# Mutating a minibinder against an Actinomadura cyclase

The target is a cyclase from Actinomadura, or possibly one domain of it.

Target sequence: MGTITESVNVTVPVAVAYRQWTRSETFPRFMAGVREVRRIDEATTRWAARGGGVVREFDVTVVERLPQERIAWTSPDGPLHSGVVTFRRLDATTARVTVRLEFDPERIAARTGDRAGALTRRLKGDLQRFKRLVEGRARDVDGVTV

Starting binder: SEFEVRKDLASLEEFVRELRQAARNGRLRDYDEDELDEVREVFRVLLERARDPETRRRIERARREFLAIIA

Modelled complex:
């Protein structure tokens, strides 16, 4: 089982960062290749995502939610086996969001030559887009943006 | 399975059509090099898994088109 871990600092309170992550309908807005996420039940969503030119559907099941601290999920039939996102308060208006992904090397390693590097770059890009999304929404909640 | 190979191949053929359109419109730079590398690898894996000669010919045709577009 391989792992990658990436972090981003966001200029919003930790509660805001956590709440944004729980809004599963927004994942297509910041995760590259994700075309659709629909809720199946309280813990499970069905994803349609494109990777390597191939669209796949898979389920993601949340297995742990600790408010403002972490969300853990598993996706045994998906491209990534499991993951956890953690939220750390840095101060009243800033949080650190850390994502750790676990993947089956057999499922991923056969697809690209530098698979850990490519996954790392993708996750970094996704977290930067998440940062922009959550920081933009926080401004909208406070009122009309400039 | 051969069904799964054909399903993935259909998705790849659609992707190649999209890529061709992007190339015609001068938008090929919108595609990430990591994504294109992953596509190369998916073609390689499909050729390893395919058993049916017709399916293999379809994979090879789609792969040739892909490589020609990104050359």
């Amino acid at each position: 089982m391989g792992t990658i871990t990436e972090s981003v600092n966001v200029t919003v309170p930790v509660a805001v960062a956590y709440r944004q992550w729980t809004r599963s309908e927004t994942f297509p807005r910041f995760m590259a290749g994700v075309r659709e996420v629909r809720r199946i039940d309280e813990a499970t969503t069905r994803w349609a995502a494109r990777g390597g030119g191939v669209v796949r559907e898979f389920d993601v099941t949340v297995v742990e939610r600790l408010p403002q601290e972490r969300i853990a999920w598993t996706s045994p039939d998906g491209p990534l086996h499991s993951g956890v996102v953690t939220f750390r308060r840095l101060d009243a208006t800033t949080a650190r969001v850390t994502v750790r992904l676990e993947f089956d090397p057999e499922r991923i390693a056969a697809r690209t030559g530098d698979r850990a590097g490519a996954l790392t770059r993708r996750l970094k890009g996704d977290l930067q887009r998440f940062k922009r999304l959550v920081e933009g929404r926080a401004r909208d909640v406070d009122g009309v943006t400039v | 399975s051969e069904f799964e190979v054909r399903k993935d191949l259909a998705s790849l053929e659609e992707f190649v059509r999209e890529l061709r359109q992007a190339a015609r419109n001068g938008r090929l730079r919108d595609y990430d090099e990591d994504e294109l590398d992953e596509v190369r690898e998916v073609f390689r894996v499909l050729l390893e898994r395919a058993r049916d000669p017709e399916t293999r010919r379809r994979i090879e045709r789609a792969r040739r088109e892909f490589l020609a577009i990104i050359a």

All structures and outcomes here come from computer predictions, and none was measured in an assay.

## 1. S11→L/E41→I

The binder's S11, in helix 1, lay against the target's V54, while E41, in helix 2, rested on the target's R111. Making both hydrophobic ranked far worse, and the mutant could not be placed reliably. Removing an acid from an arginine-rich surface may have hurt, though either mutation could be responsible.

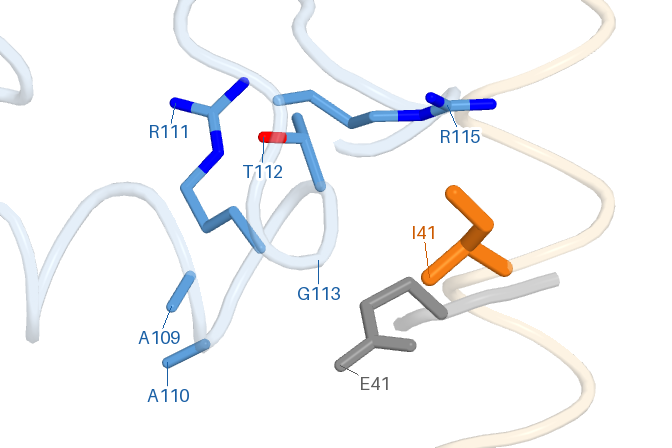
E41→I near the target's R111 and R115, with the old side chain gray, the new one orange and target residues blue. These views use one predicted model apiece and draw its polar contacts as dashes; the text counts only contacts that most of the models share.

## 2. E41→D/V42→N

Here E41 became a shorter acid, and V42, which touched the target's G52, became an amide. The pair was predicted to boost binding and became the working design. D41 kept the contact with target R111, hydrogen-bonded to T112 and formed a salt bridge with R115. N42 met target V54 and hydrogen-bonded to the backbone of G51 and G52. Glycines leave their backbone accessible, which probably suits an amide, but either mutation could have supplied the gain.

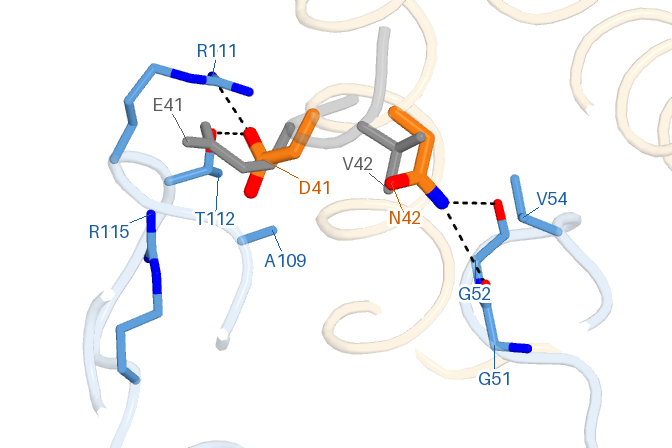
E41→D/V42→N with the target's G51, G52, V54, R111, T112 and R115.

## 3. D8→S/E18→D

In helix 1, D8 touched the target's V54 and paired with its R56, while E18 paired with its R50. The mutant ranked about the same and was not kept. S8 still reached V54, but the salt bridges were gone, suggesting that they contributed little.

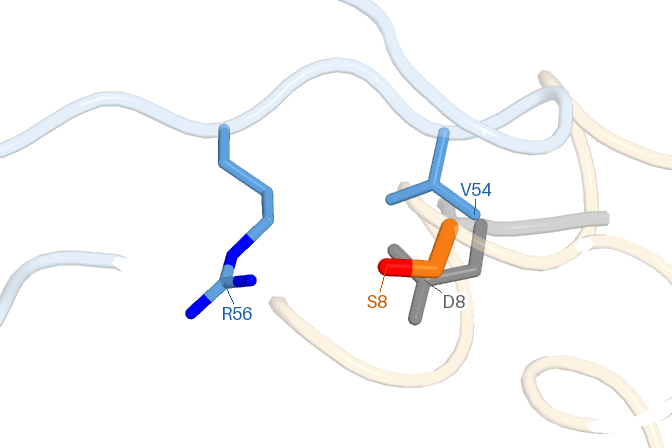
D8→S beside the target's V54 and R56.

## 4. V39→Q

The binder's V39, in helix 2, sat against G52 in the target's glycine loop. Glutamine was computed to be strongly unfavorable, and no dependable complex emerged. A longer, polar side chain probably could not fit so close to the loop.

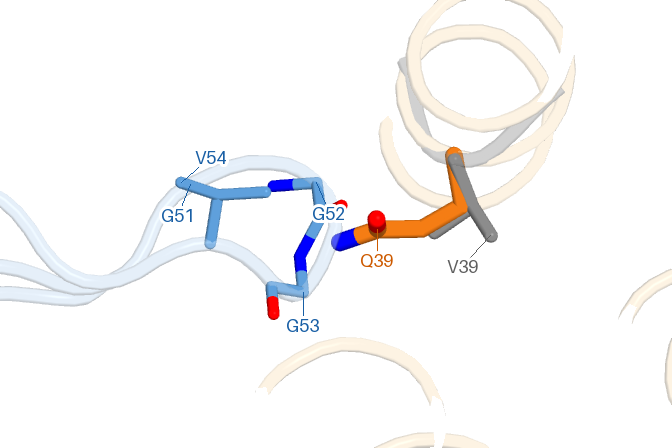
V39→Q overlaid on the working design's pose, with target residues G51 to V54.

## 5. V39→A

The same valine, against the target's G52, was next changed to alanine. This ranked better and was carried forward. A39 still touched G52, and the binder's F15 now reached it too, although E38 lost a hydrogen bond to its backbone. Taken with the glutamine result, this suggests that a small side chain lets the loop settle between the helices.

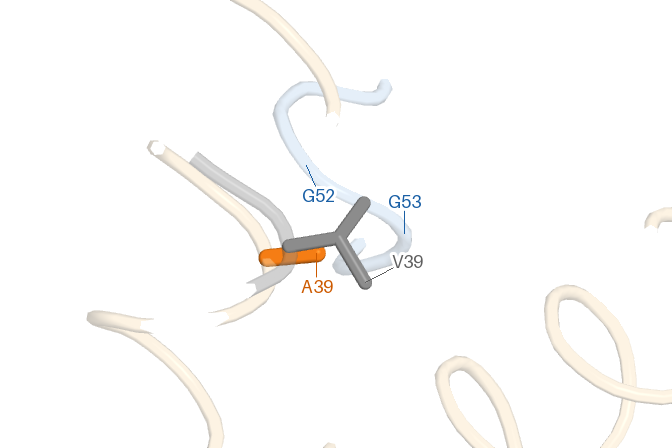
V39→A next to the target's G52 and G53.

## 6. F15→S

F15, in helix 1, covered the target's R50, G52 and G53. Serine was predicted to diminish binding, so F15 stayed. S15 hydrogen-bonded to R50, and the binder's S11 and E35 gained polar contacts, while D8 lost its salt bridge. The new bonds apparently could not replace a broad aromatic face against the flat glycine backbone.

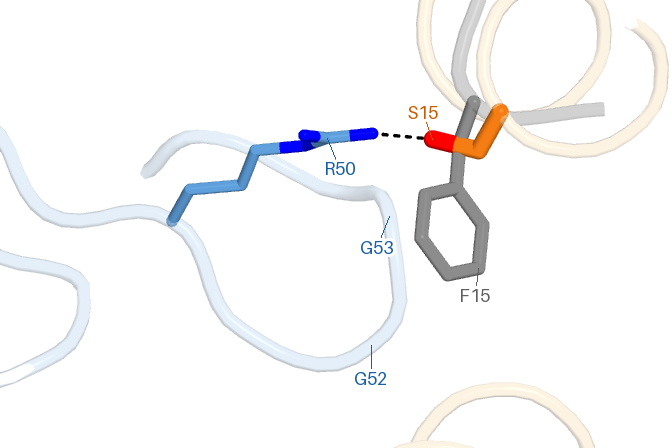
F15→S with the target's R50, G52 and G53.

## 7. D8→L/L12→Q

D8 contacted the target's V54 and R56. L12 nestled against target G53 and V54, with a backbone-to-backbone hydrogen bond to G53. The mutant ranked much worse. Both new residues touched V54, but the R56 salt bridge and G53 contacts disappeared, and Q12 bonded to the backbone of G52 instead. Since mutant 3 tolerated losing that salt bridge, L12→Q is the likelier cause.

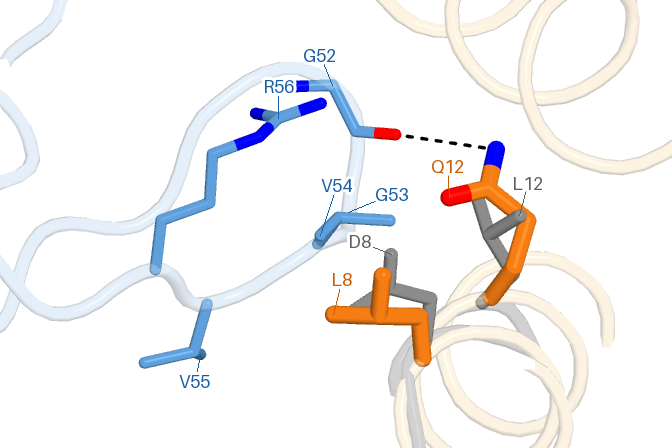
D8→L/L12→Q alongside target residues G52 to R56.

## 8. L12→A/E18→R

This mutant shrank L12, next to the target's G53 and V54, and reversed the charge of E18, the partner of target R50. It was computed to be highly unfavorable, with no trustworthy placement. Alanine may have left a gap, and arginine may have repelled R50; the effects cannot be separated.

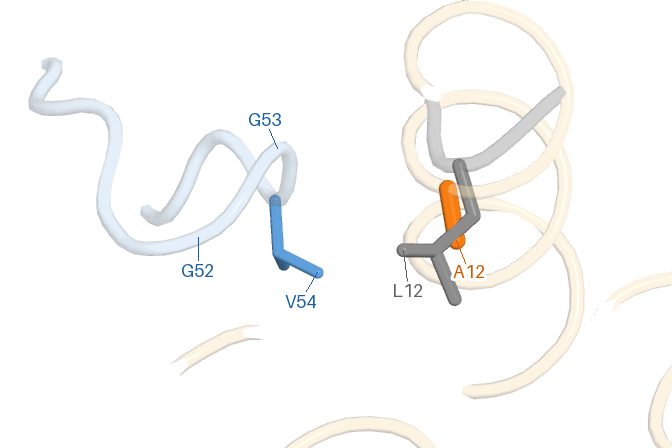
L12→A near the target's G52, G53 and V54.

## 9. E35→F

E35, in helix 2, only grazed the target's R50, G52 and G53. Phenylalanine there was predicted to diminish binding sharply, even though F35 made contact with G52. The contacts do not explain this, although an acid may be useful near so many target arginines.

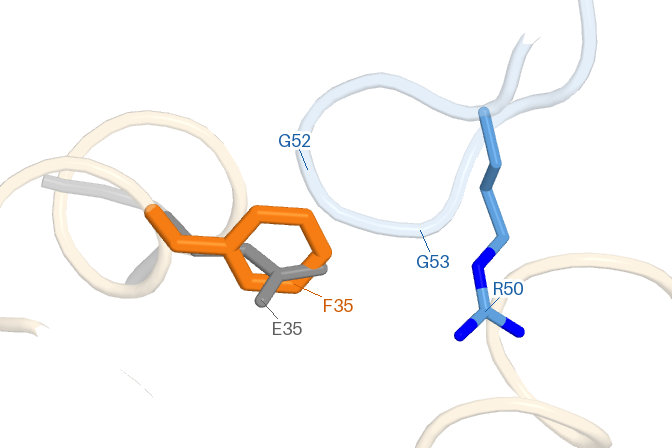
E35→F with the target's R50, G52 and G53.

## 10. S11→I/N42→W

S11 now just brushed target residues G53 to V55, while N42 touched V54 and bonded to the backbone of G51 and G52. Enlarging both ranked far worse and left the binder's position uncertain. Tryptophan may have crowded the loop and disrupted the amide's bonds, but isoleucine could share the blame.

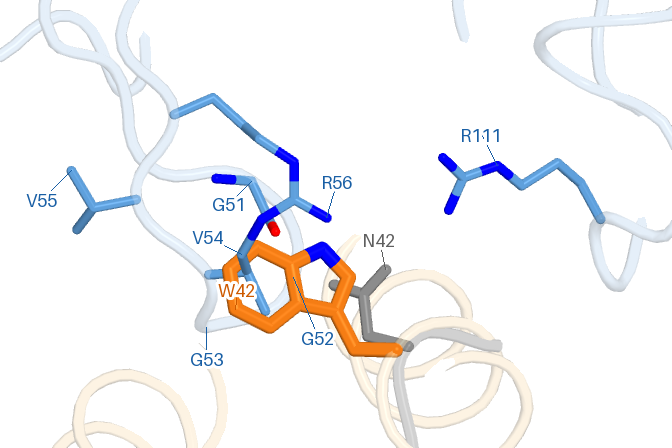
N42→W superimposed on the working design's pose, with the target's G51 to R56 and R111.

## 11. L12→F/E35→S

L12 lay against the target's G53 and V54, and E35 skimmed the same loop. The computed effect of replacing them was very unfavorable, and no convincing complex formed. Phenylalanine may have been too bulky, or the loss of the acid may have been enough.

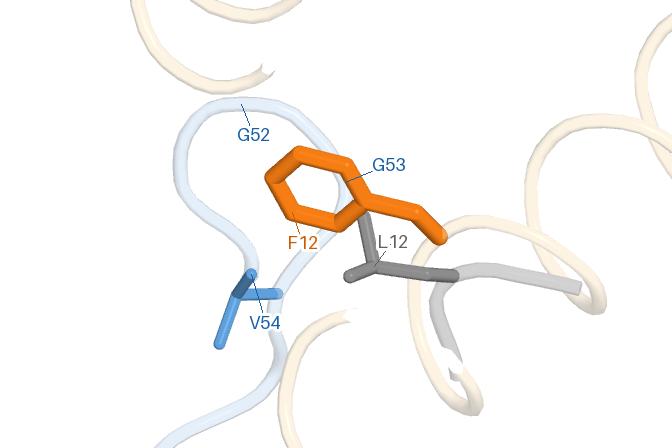
L12→F beside the target's G52, G53 and V54.

## 12. E38→G/V45→R

In helix 2, E38 touched the target's G51 and G52 and formed a salt bridge with its R122, whereas V45 had no consistent partner. The mutant ranked better and became the working design.

The binder settled into a different position, with G38 making only slight contact. R45 hydrogen-bonded to the backbone of target E106 and I108, despite the nearby positive charge of R115. The binder's E35 gained a bond to the G52 backbone and S11 returned to V54, while L12 lost its backbone bond to G53 and F15 left G52. Glycine may have made room as arginine added an anchor, but this mutant alone cannot divide the credit.

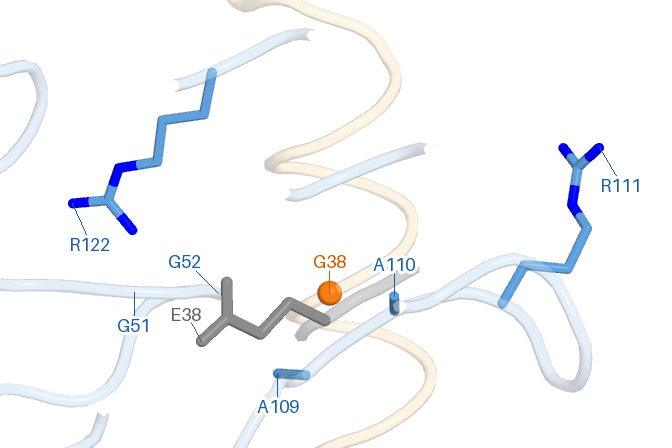
E38→G with the target's G51, G52, A109, A110, R111 and R122.

## 13. D34→S

D34, in helix 2, touched A118 and paired with R121 on a target helix, although it also lay near the target's acidic D114. Serine was predicted to diminish binding greatly. S34 hardly reached A118, and the binder's E35 and D41 lost backbone contacts with the target. Its D32 took over the R121 salt bridge, so the exact placement of the acid probably mattered.

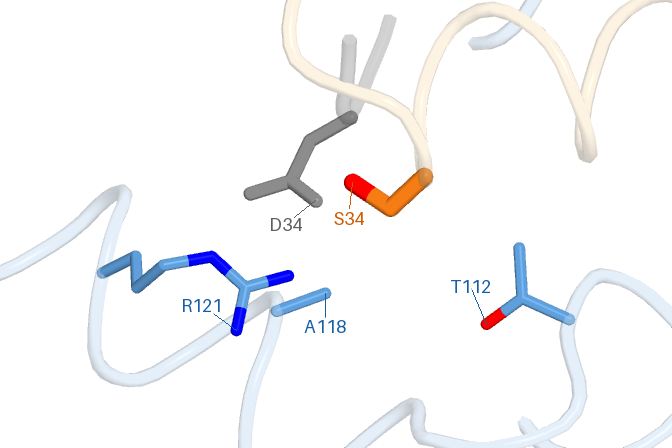
D34→S near the target's T112, A118 and R121.

## 14. E35→M/D37→E

E35 now hydrogen-bonded to the backbone of target G52 and G53, and nearby D37 leaned on target R111. The mutant ranked far below the working design. M35 and E37 kept only faint contact with G52 and R111, respectively. Methionine cannot reproduce a carboxylate's hydrogen bonds, a plausible cause, though the longer acid at 37 may also have hurt.

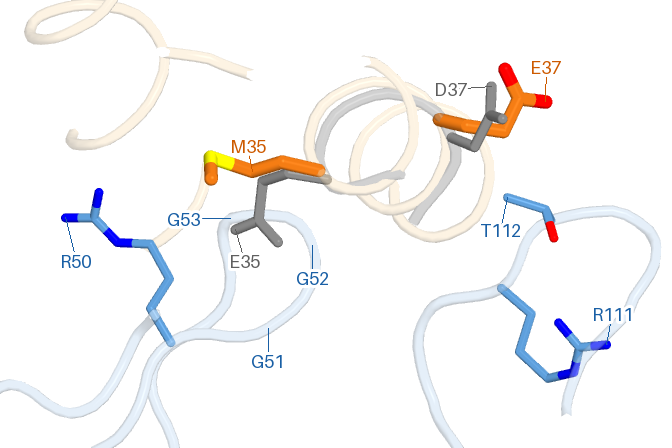
E35→M/D37→E with the target's R50 to G53, R111 and T112.

## 15. N42→T/R45→I

N42 bonded to the backbone of target G51 and G52, and R45 to that of E106 and I108. Swapping in branched residues was computed to be strongly unfavorable. T42 retained only the G52 bond, I45 had no lasting contact, and the binder's L12 and E35 lost contacts too. The shorter side chains probably loosened the hold on both stretches of backbone.

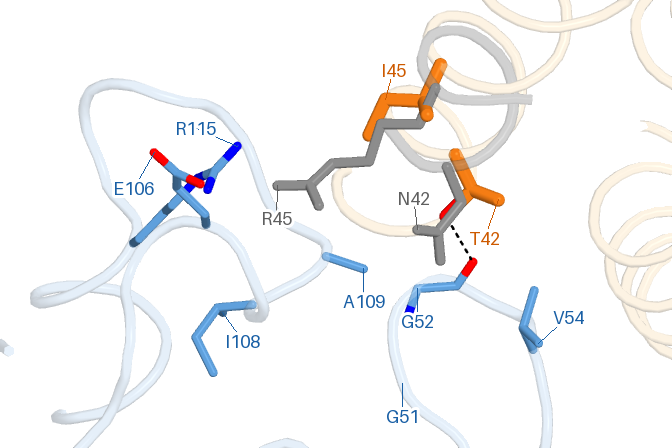
N42→T/R45→I with the target's G51, G52, V54, E106, I108 and R115.

## 16. R45→A

This time R45, bonded to the backbone of target E106 and I108, changed alone. Alanine ranked worse. A45 did not engage the target, and the binder's E35 and D41 lost hydrogen bonds to G53 and A110. Arginine therefore appeared to contribute in its own right, probably through its reach and hydrogen-bond donors.

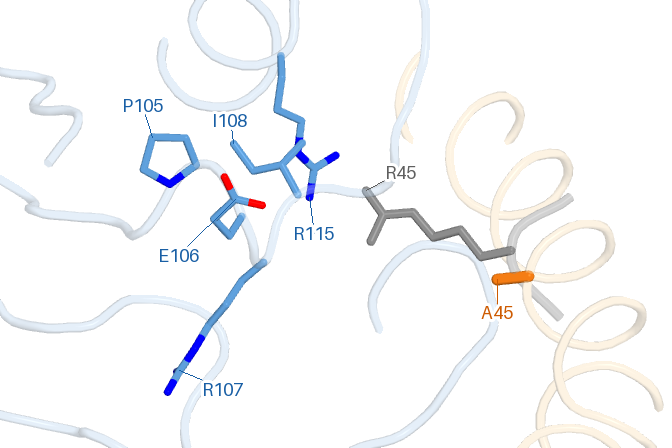
R45→A near the target's P105 to I108 and R115.

## 17. D41→G

D41 sat against the target's A110, bonded to its backbone and paired with R115. A large drop in binding was predicted for glycine. G41 scarcely met A110, and the binder's R45 lost its backbone bonds. The aspartate may have offset R115's charge enough for R45 to approach, and glycine may also have loosened the helix.

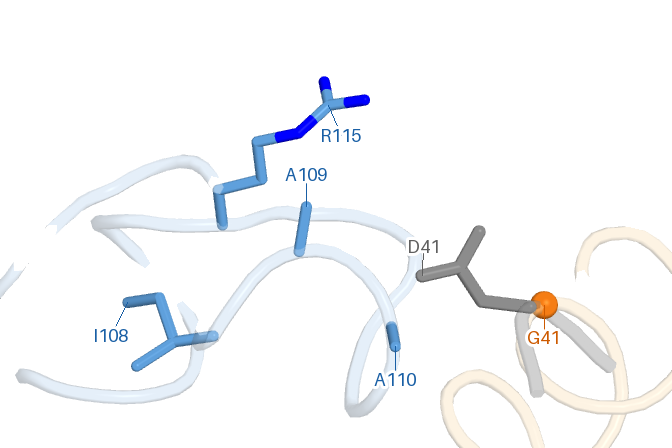
D41→G with the target's I108, A109, A110 and R115.

## 18. E35→R/D41→L

E35 held the backbone of target G52 and G53, while D41 held A110 and R115. Replacing both acids ranked far worse, and the model found no reliable arrangement. Losing their bonds while adding positive charge near target arginines was the likely problem.

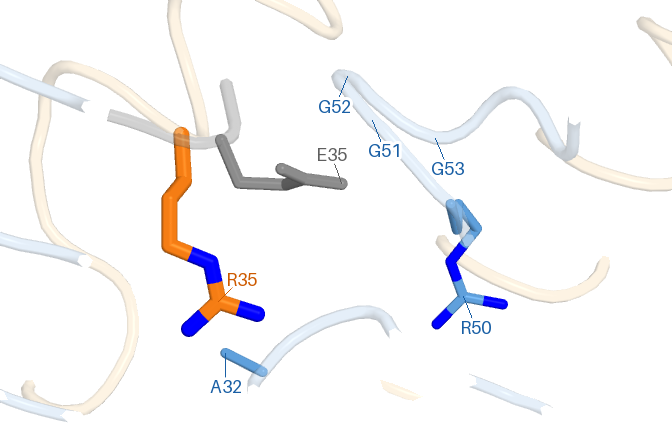
E35→R near the target's A32 and R50 to G53.

## 19. S11→G/D37→N

S11 touched the target's V54 and hydrogen-bonded to the V55 backbone, and D37 rested against target R111. The pair was computed to be unfavorable. N37 kept its contact, but G11 merely brushed G53, and the binder's E35 sat less snugly against G52. Losing either the hydroxyl or the negative charge could explain the result.

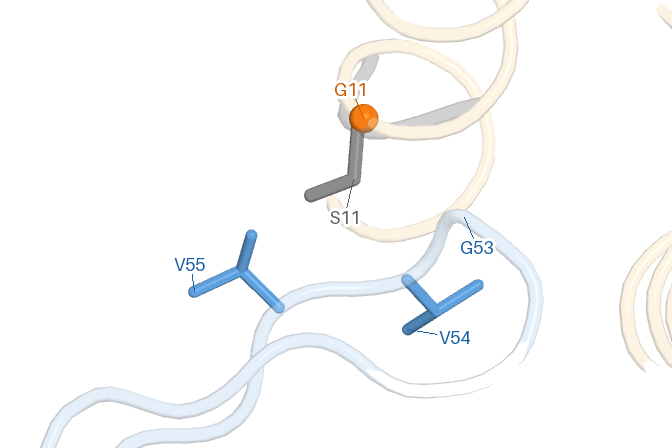
S11→G beside the target's G53, V54 and V55.

## What the predictions favor

The best design overall was mutant 12, carrying E38→G/V39→A/E41→D/V42→N/V45→R. It ranked far better than the start, and its interface was predicted with confidence.

Final binder: SEFEVRKDLASLEEFVRELRQAARNGRLRDYDEDELDGARDNFRRLLERARDPETRRRIERARREFLAIIA

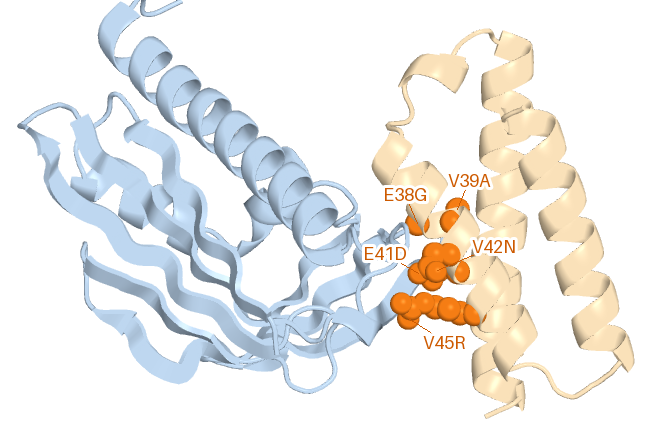
The final complex, with the target pale blue, the binder pale orange and side chains that differ from the start as orange spheres.

The predictions favor a close fit around the target's G51 to V54. On the binder, that means an aromatic face at 15, a small side chain at 39, and backbone hydrogen-bonding partners such as E35 and N42. Leucine at 12, serine at 11 and glycine at 38 also belong to the best arrangement, though these positions and 42 were only changed in pairs.

Beyond that loop, the models favor aspartates at binder positions 34 and 41, facing the target's R121 and R115, and a long hydrogen-bond donor at 45 to reach the backbone of E106 and I108. The salt bridges from binder positions 8 and 18 looked dispensable when tested.

The changes to avoid are crowding the glycine loop, trimming F15 or R45, and removing the acids at 34, 35 or 41. In these predictions, fit and well-placed polar groups served this target better than added hydrophobic bulk.